User: The target is a PIN domain nuclease from unclassified Candidatus Bathyarchaeota.

Target sequence: MKVIDSSALIKYVAKEENWETVETHIKEGCKTLELAIKETANALAKKTLKNEVTVELSKEIIAHLPKIVKIAPQTEQIPKALEIAAKHKITIYDALFIALAVNTSQQLLTSDEKQAGISEKYVTTILIL

Starting nanobody, numbered sequentially: QVQLQESGGGLVQAGDSLRLSCTTSGSTSSISLVGWFRQAPGEEREFGASILWTGSTYYADSVKGRFTISRDNAKNTVYLQMNSLKAEDTAVYYCAALARESYGPLFGSDYWGQGTQVTVSS

Structure prediction before any mutation:
């Protein structure tokens, strides 16, 4: 079981370059936060505003996300996330995924180099670019 | 490009079963999601069921337990098995796909079939 952040989850469902590598980890089991669902929805919303995808099919991508990854409680991560965010001068949003990985003693899967650079100070981190 | 063709619609009686087929062609390996949607006269198009490339399925509450979506990758076909049909299931049924070609936009582009009529008489 690994924690997957929004960058890696979006790489997977948007079929970004190397999404297949993310899939190998998804098949082994991943969990994330509701924040990742919201960030995926926001990326889709931007595409609907550009008429690149419809809302109809975008809603279906979102409906499938909880079947792809487990959703862990988000509020429980906030105290640790605040500590990490303050120490490394990053947003609480980025720090939440690291906090989940720390609090559950699990690896972090990310597609963001800056995120990986911070998270590796706390947990084993897999970076997929 | 992906092309979609629905088939299997028709006139049936309430309580009957019917299987719709959505045959896909073109860049079919790029398909991430196939969904079945329906539109009754004077109504907005509504979601029925969807299947992700992973095999994950999702259903609208109105059809859950009666409809089953499935995929046969060898035939490039997605099926909608409709059981215990009701008059309110009368609609034009559309299949739609989200597919991302190598140089396409992230999340891909929508592709829609032309629709197949399902009529359920009481």
């Amino acid at each position: 079981m690994k924690v997957i952040d929004s960058s890696a989850l979006i790489k997977y469902v948007a079929k970004e370059e190397n999404w297949e590598t993310v899939e190998t980890h998804i098949k082994e089991g991943c969990k994330t936060l509701e924040l990742a669902i919201k960030e995926t929805a926001n990326a889709l919303a931007k595409k609907t505003l550009k008429n690149e995808v419809t809302v109809e099919l975008s809603k279906e991508i979102i409906a499938h996300l909880p079947k792809i990854v487990k959703i862990a409680p988000q509020t429980e991560q906030i105290p640790k996330a605040l500590e990490i965010a303050a120490k490394h001068k990053i947003t609480i949003y980025d720090a939440l995924f690291i906090a989940l990985a720390v609090n559950t003693s699990q690896q972090l899967l990310t597609s963001d180099e800056k995120q990986a650079g911070i998270s590796e100070k706390y947990v084993t981190t897999i970076l997929i670019l | 490009q992906v092309q979609l063709q629905e088939s299997g619609g028709g006139l049936v009686q309430a309580g009957d079963s019917l299987r719709l087929s959505c045959t896909t062609s073109g860049s079919t390996s790029s398909i991430s999601l196939v969904g079945w949607f329906r539109q009754a006269p004077g109504e907005e198009r509504e979601f029925g069921a969807s299947i992700l490339w992973t095999g994950s399925t999702y259903y609208a509450d109105s059809v859950k337990g009666r409809f089953t979506i499935s995929r046969d990758n060898a035939k490039n076909t997605v099926y909608l098995q409709m059981n215990s049909l009701k008059a309110e299931d009368t609609a034009v049924y559309y299949c739609a796909a989200l597919a991302r070609e190598s140089y396409g936009p992230l999340f891909g582009s929508d592709y829609w079939g032309q629709g197949t009529q399902v009529t359920v008489s009481s």

All structures and outcomes discussed here are computed rather than measured.

What happens with S50D in CDR2 plus F107I in CDR3?

Model: Predicted affinity falls sharply, and no reliable complex emerges. In the starting binder, Ser50 hydrogen-bonds to the target's Glu60 and His64, while Phe107 nestles among target residues including Val13, Ala14, Thr40 and Leu44. Aspartate would put a negative charge beside Glu60, and isoleucine would fill less of the ring's largely nonpolar pocket. Either could be responsible.

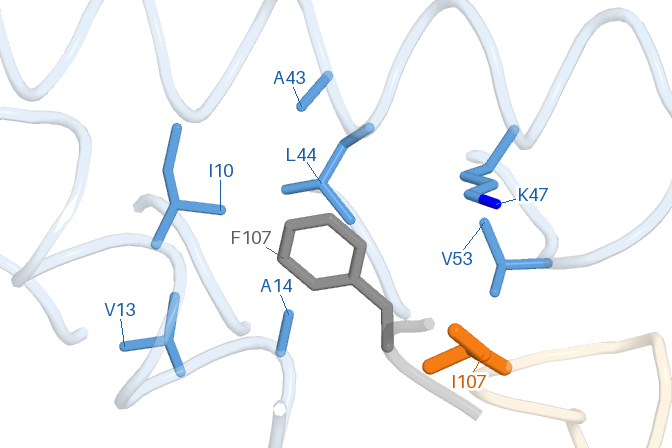
F107I laid onto the earlier pose near target Val13, Ala14 and Leu44, with the old side chain gray, the new one orange and target residues blue. Here and below, any dashes link polar atoms that lie close in one sampled model; the description keeps to bonds found in a majority of the models.

User: What about A96V, at the base of CDR3?

Model: This mutant ranks far worse than the starting design. Ala96 rests against the target's Leu57, and with valine the binder cannot be placed with confidence. The space may be too tight for a branched side chain.

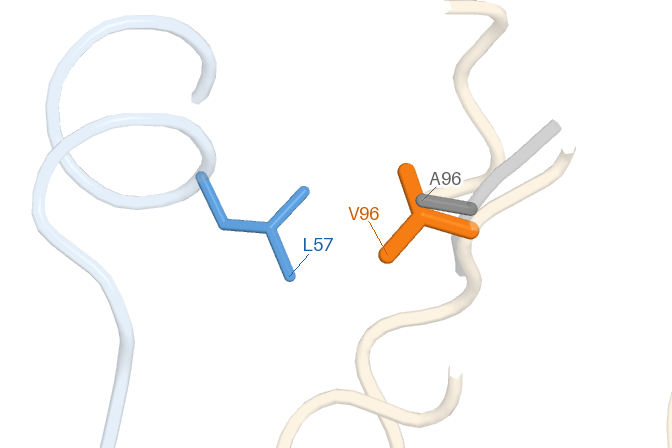
A96V beside target Leu57.

User: And L106V with S109G, both in CDR3?

Model: The pair underperforms badly in silico. Leu106 lies against the target's Glu16, which the shorter valine only grazes. Binder position 109 is at the fringe, near target Glu52, with either residue. Elsewhere, contacts shift, and the binder's Thr57 loses its backbone hydrogen bond to target Lys67. Shorter reach or a glycine-loosened loop could explain the result.

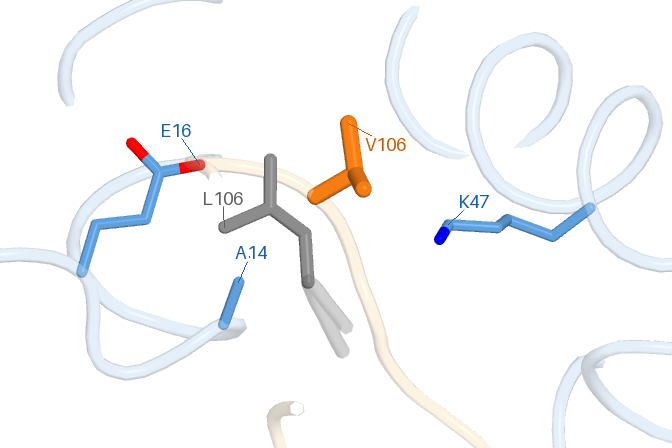
L106V with target Ala14, Glu16 and Lys47.

User: How does S56N in CDR2 fare?

Model: It is far inferior by the score, with no dependable binding geometry. Ser56 hydrogen-bonds to the target's His64 through both backbone and side chain, and leans on Lys67. Asparagine's longer amide may not fit where that hydroxyl does.

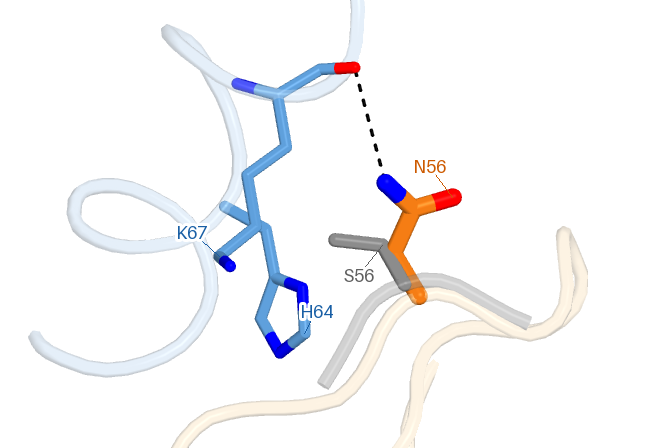
S56N beside target His64 and Lys67.

User: What do S32I in CDR1 and S56T do together?

Model: Predicted affinity rises, and this mutant becomes the current lead. Ser32 only brushes the target's Lys15, whereas Ile32 packs against Ala14, adding nonpolar contact. Thr56 retains a hydroxyl, the side-chain bond to target His64 and the contact with Lys67, though its backbone bond to His64 goes. The binder's Ser29 and Trp53 also gain hydrogen bonds, to target Lys15 and the Val13 backbone respectively. Neither mutation can be credited alone.

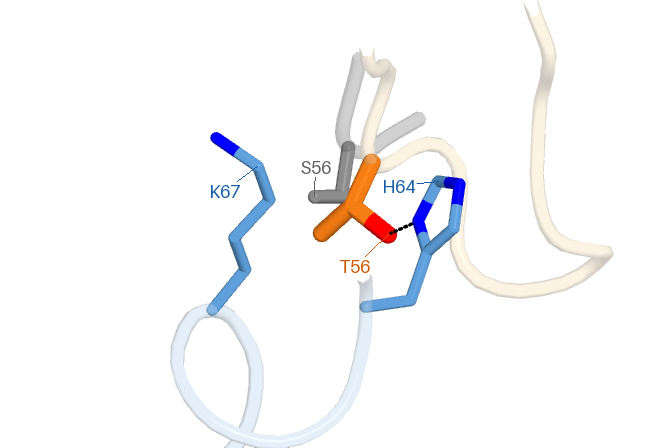
S56T beside target His64 and Lys67.

User: With those carried forward, what does L106I do?

Model: It ranks about level, so the current lead keeps leucine. Leu106 now touches the target's Ile10, while isoleucine only skims Glu16, Ala43 and Lys47. That particular contact seems dispensable, at least with a replacement of the same size.

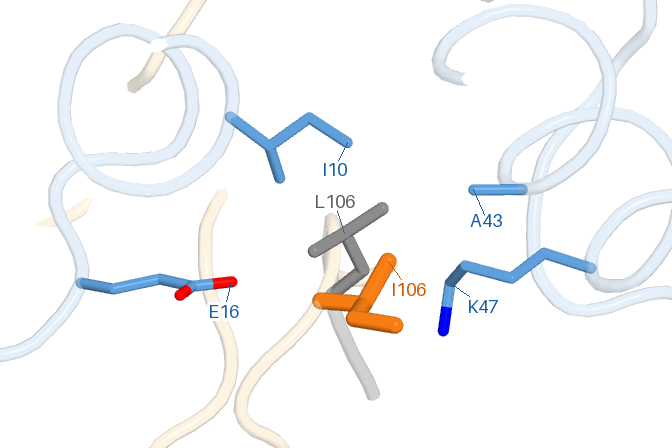
L106I with target Ile10, Glu16, Ala43 and Lys47.

User: And L33S in CDR1?

Model: Predicted affinity drops steeply. Leu33 packs against the target's Glu60 and Ile61, and the serine mutant has no trustworthy pose. A small polar residue probably leaves a gap where leucine covers the helix.

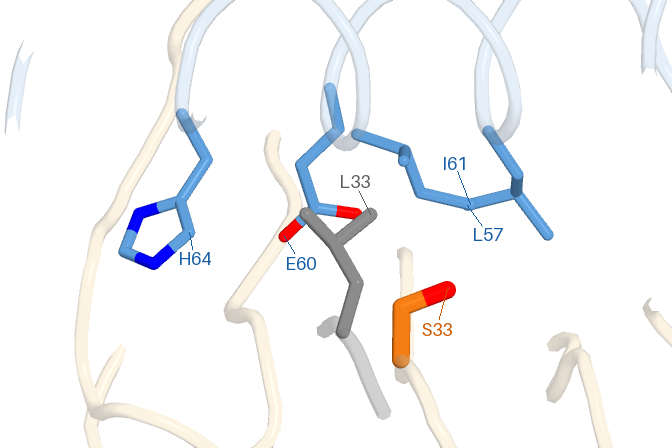
L33S with target Leu57, Glu60, Ile61 and His64.

User: What about I32R together with W53E in CDR2?

Model: The mutant ranks far below the current lead, and its placement is uncertain. Ile32 covers the target's Ala14, while Trp53 lies against Tyr12, Lys15 and Trp19 and hydrogen-bonds to the Val13 backbone. Both mutations put charges where hydrophobic side chains pack, which plausibly hurts, though their shares are unknown.

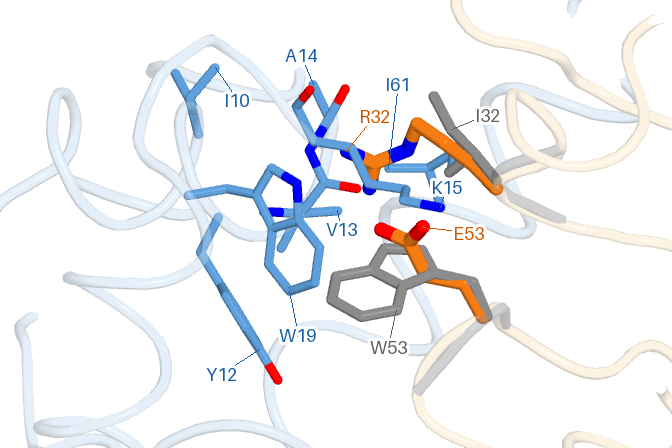
W53E and I32R laid onto the earlier pose near target Tyr12, Val13, Ala14, Lys15 and Trp19.

User: How does L33F do alongside S109Y?

Model: By the score it is much inferior, and no convincing complex forms. A rigid ring may crowd the spot where Leu33 meets target Glu60 and Ile61. Tyrosine also adds bulk where Ser109 scarcely reaches target Glu52, so phenylalanine cannot be singled out.

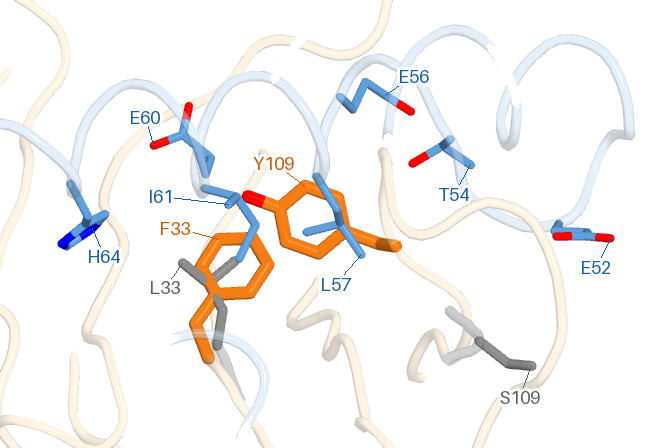
L33F and S109Y laid onto the earlier pose near target Glu52, Leu57, Glu60 and Ile61.

User: What does W53T do by itself?

Model: It underperforms the current lead by a wide margin in silico. Threonine just brushes the target's Lys15, giving up tryptophan's packing on Tyr12 and Trp19 and its bond to the Val13 backbone. Since glutamate here also belongs to a much poorer mutant, the broad indole ring appears important.

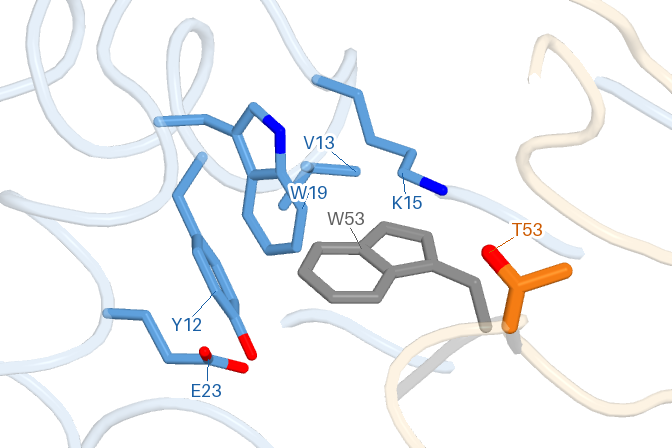
W53T with target Tyr12, Val13, Lys15, Trp19 and Glu23.

User: And A96M with R100K, both in CDR3?

Model: Predicted affinity falls a long way, although the contacts explain little. Met96 still touches the target's Leu57, and Lys100, like arginine, packs on target Lys15 and hydrogen-bonds to its backbone. The binder's framework Trp112 does lose contact with target Glu56. Crowding at position 96 would fit the valine result, but R100K may contribute.

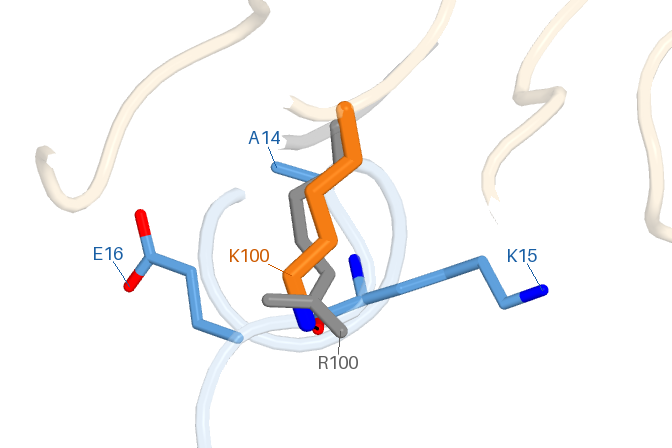
R100K with target Ala14, Lys15 and Glu16.

User: What about S29A in CDR1?

Model: Its rank is essentially unchanged, and the current lead stays. Binder residue 29 hydrogen-bonds to the target's Lys15 through its backbone, which alanine does too. The hydroxyl therefore seems unnecessary.

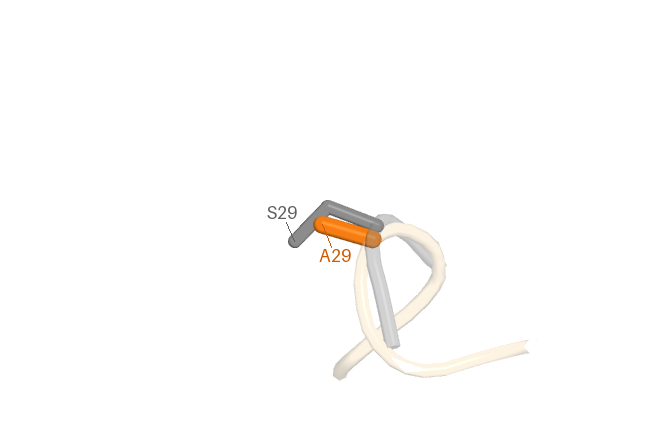
S29A, with no target residue close enough to be drawn.

User: What happens with P105G in CDR3?

Model: This mutant outperforms the current lead in silico and takes its place. Pro105 packs against the target's Lys47, whereas Gly105 forms a backbone hydrogen bond with it. The binder's Tyr103 gains contact with target Glu16, Leu98 regains Ile61, and Thr56 recovers its backbone bond to His64, although Phe107 loses a backbone bond to Lys47. Removing proline's ring probably lets the loop settle more favorably.

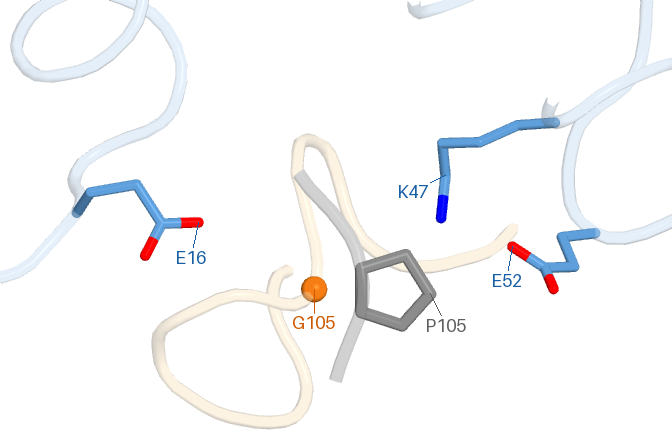
P105G with target Glu16, Lys47 and Glu52.

User: From there, what about Y58F in CDR2 with G105N?

Model: Predicted affinity holds about steady, so neither mutation is adopted. Phe58 lies against the target's Ala63, His64 and Lys67 just as tyrosine does, suggesting that the ring matters more than the hydroxyl. Asn105 hydrogen-bonds to target Lys47 through its side chain instead of its backbone. Glycine may thus not be essential, although the two mutations could offset each other.

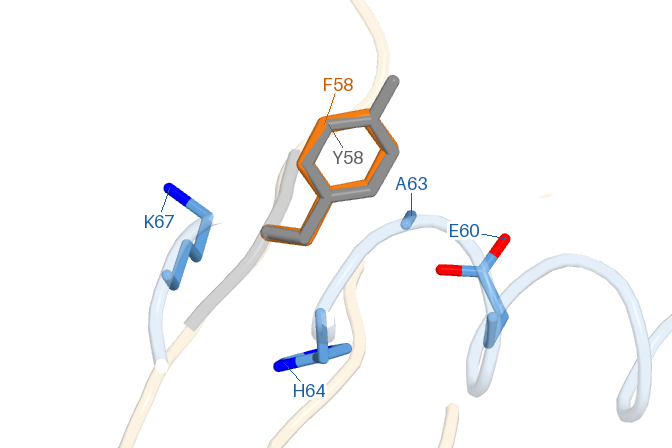
Y58F with target Glu60, Ala63, His64 and Lys67.

User: And T54S in CDR2?

Model: It ranks worse and is set aside. The binder's Thr54 packs against target Tyr12, which serine, lacking the methyl group, hardly reaches. In CDR3, Tyr103 also loses contact with target Glu16 and Glu17, and Gly104 loses its backbone bond to Glu16. The methyl may help seat the binder, though the link to CDR3 is unclear.

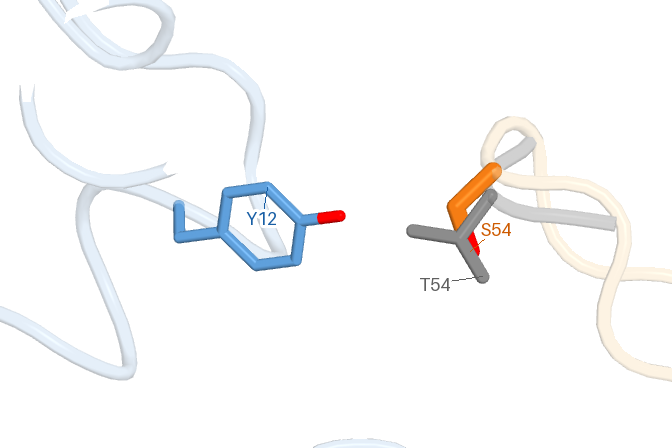
T54S beside target Tyr12.

User: Which design is best overall?

Model: The one carrying S32I, S56T and P105G. It ranks far better than the start, and its interface is predicted with confidence.

Final sequence: QVQLQESGGGLVQAGDSLRLSCTTSGSTSSIILVGWFRQAPGEEREFGASILWTGTTYYADSVKGRFTISRDNAKNTVYLQMNSLKAEDTAVYYCAALARESYGGLFGSDYWGQGTQVTVSS

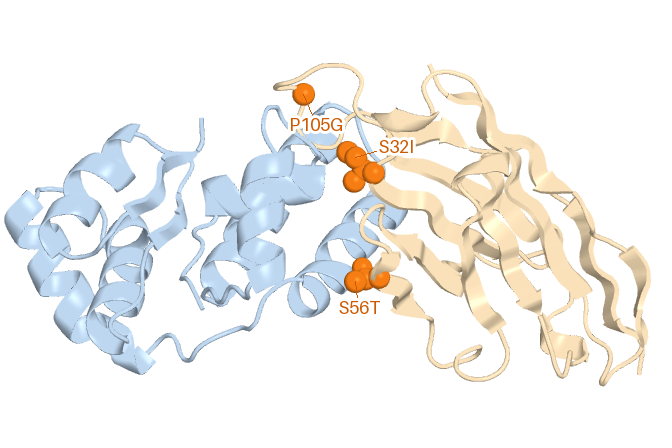
The final complex, with the target pale blue, the binder pale orange and side chains that differ from the start as orange spheres.

User: What does this target want from a binder?

Model: The predictions favor closely fitted hydrophobic side chains: tryptophan at binder position 53 against target Tyr12 and Trp19, leucine at 33 against Ile61, and small alanine at 96 against Leu57. Phe107 in the pocket around target Val13 and Leu44, and Ile32 on Ala14, also look useful, though neither is changed alone.

Among polar residues, they favor a compact hydroxyl at binder position 56 for target His64, threonine at 54 beside Tyr12, and glycine or perhaps asparagine at 105 to hydrogen-bond with Lys47. The best design also retains Ser50's bonds to target Glu60 and His64, Asp110's to Thr54, and the salt bridge from framework Arg45 to Glu56. Binder positions 29, 58 and 106 appear to accept alanine, phenylalanine and isoleucine, respectively.

The predictions argue against shrinking binder residues 33, 53 or 54, enlarging 96, placing asparagine at 56 or keeping proline at 105. On the weaker evidence of paired mutations, they also discourage charges in the hydrophobic patches and an acidic residue facing target Glu60.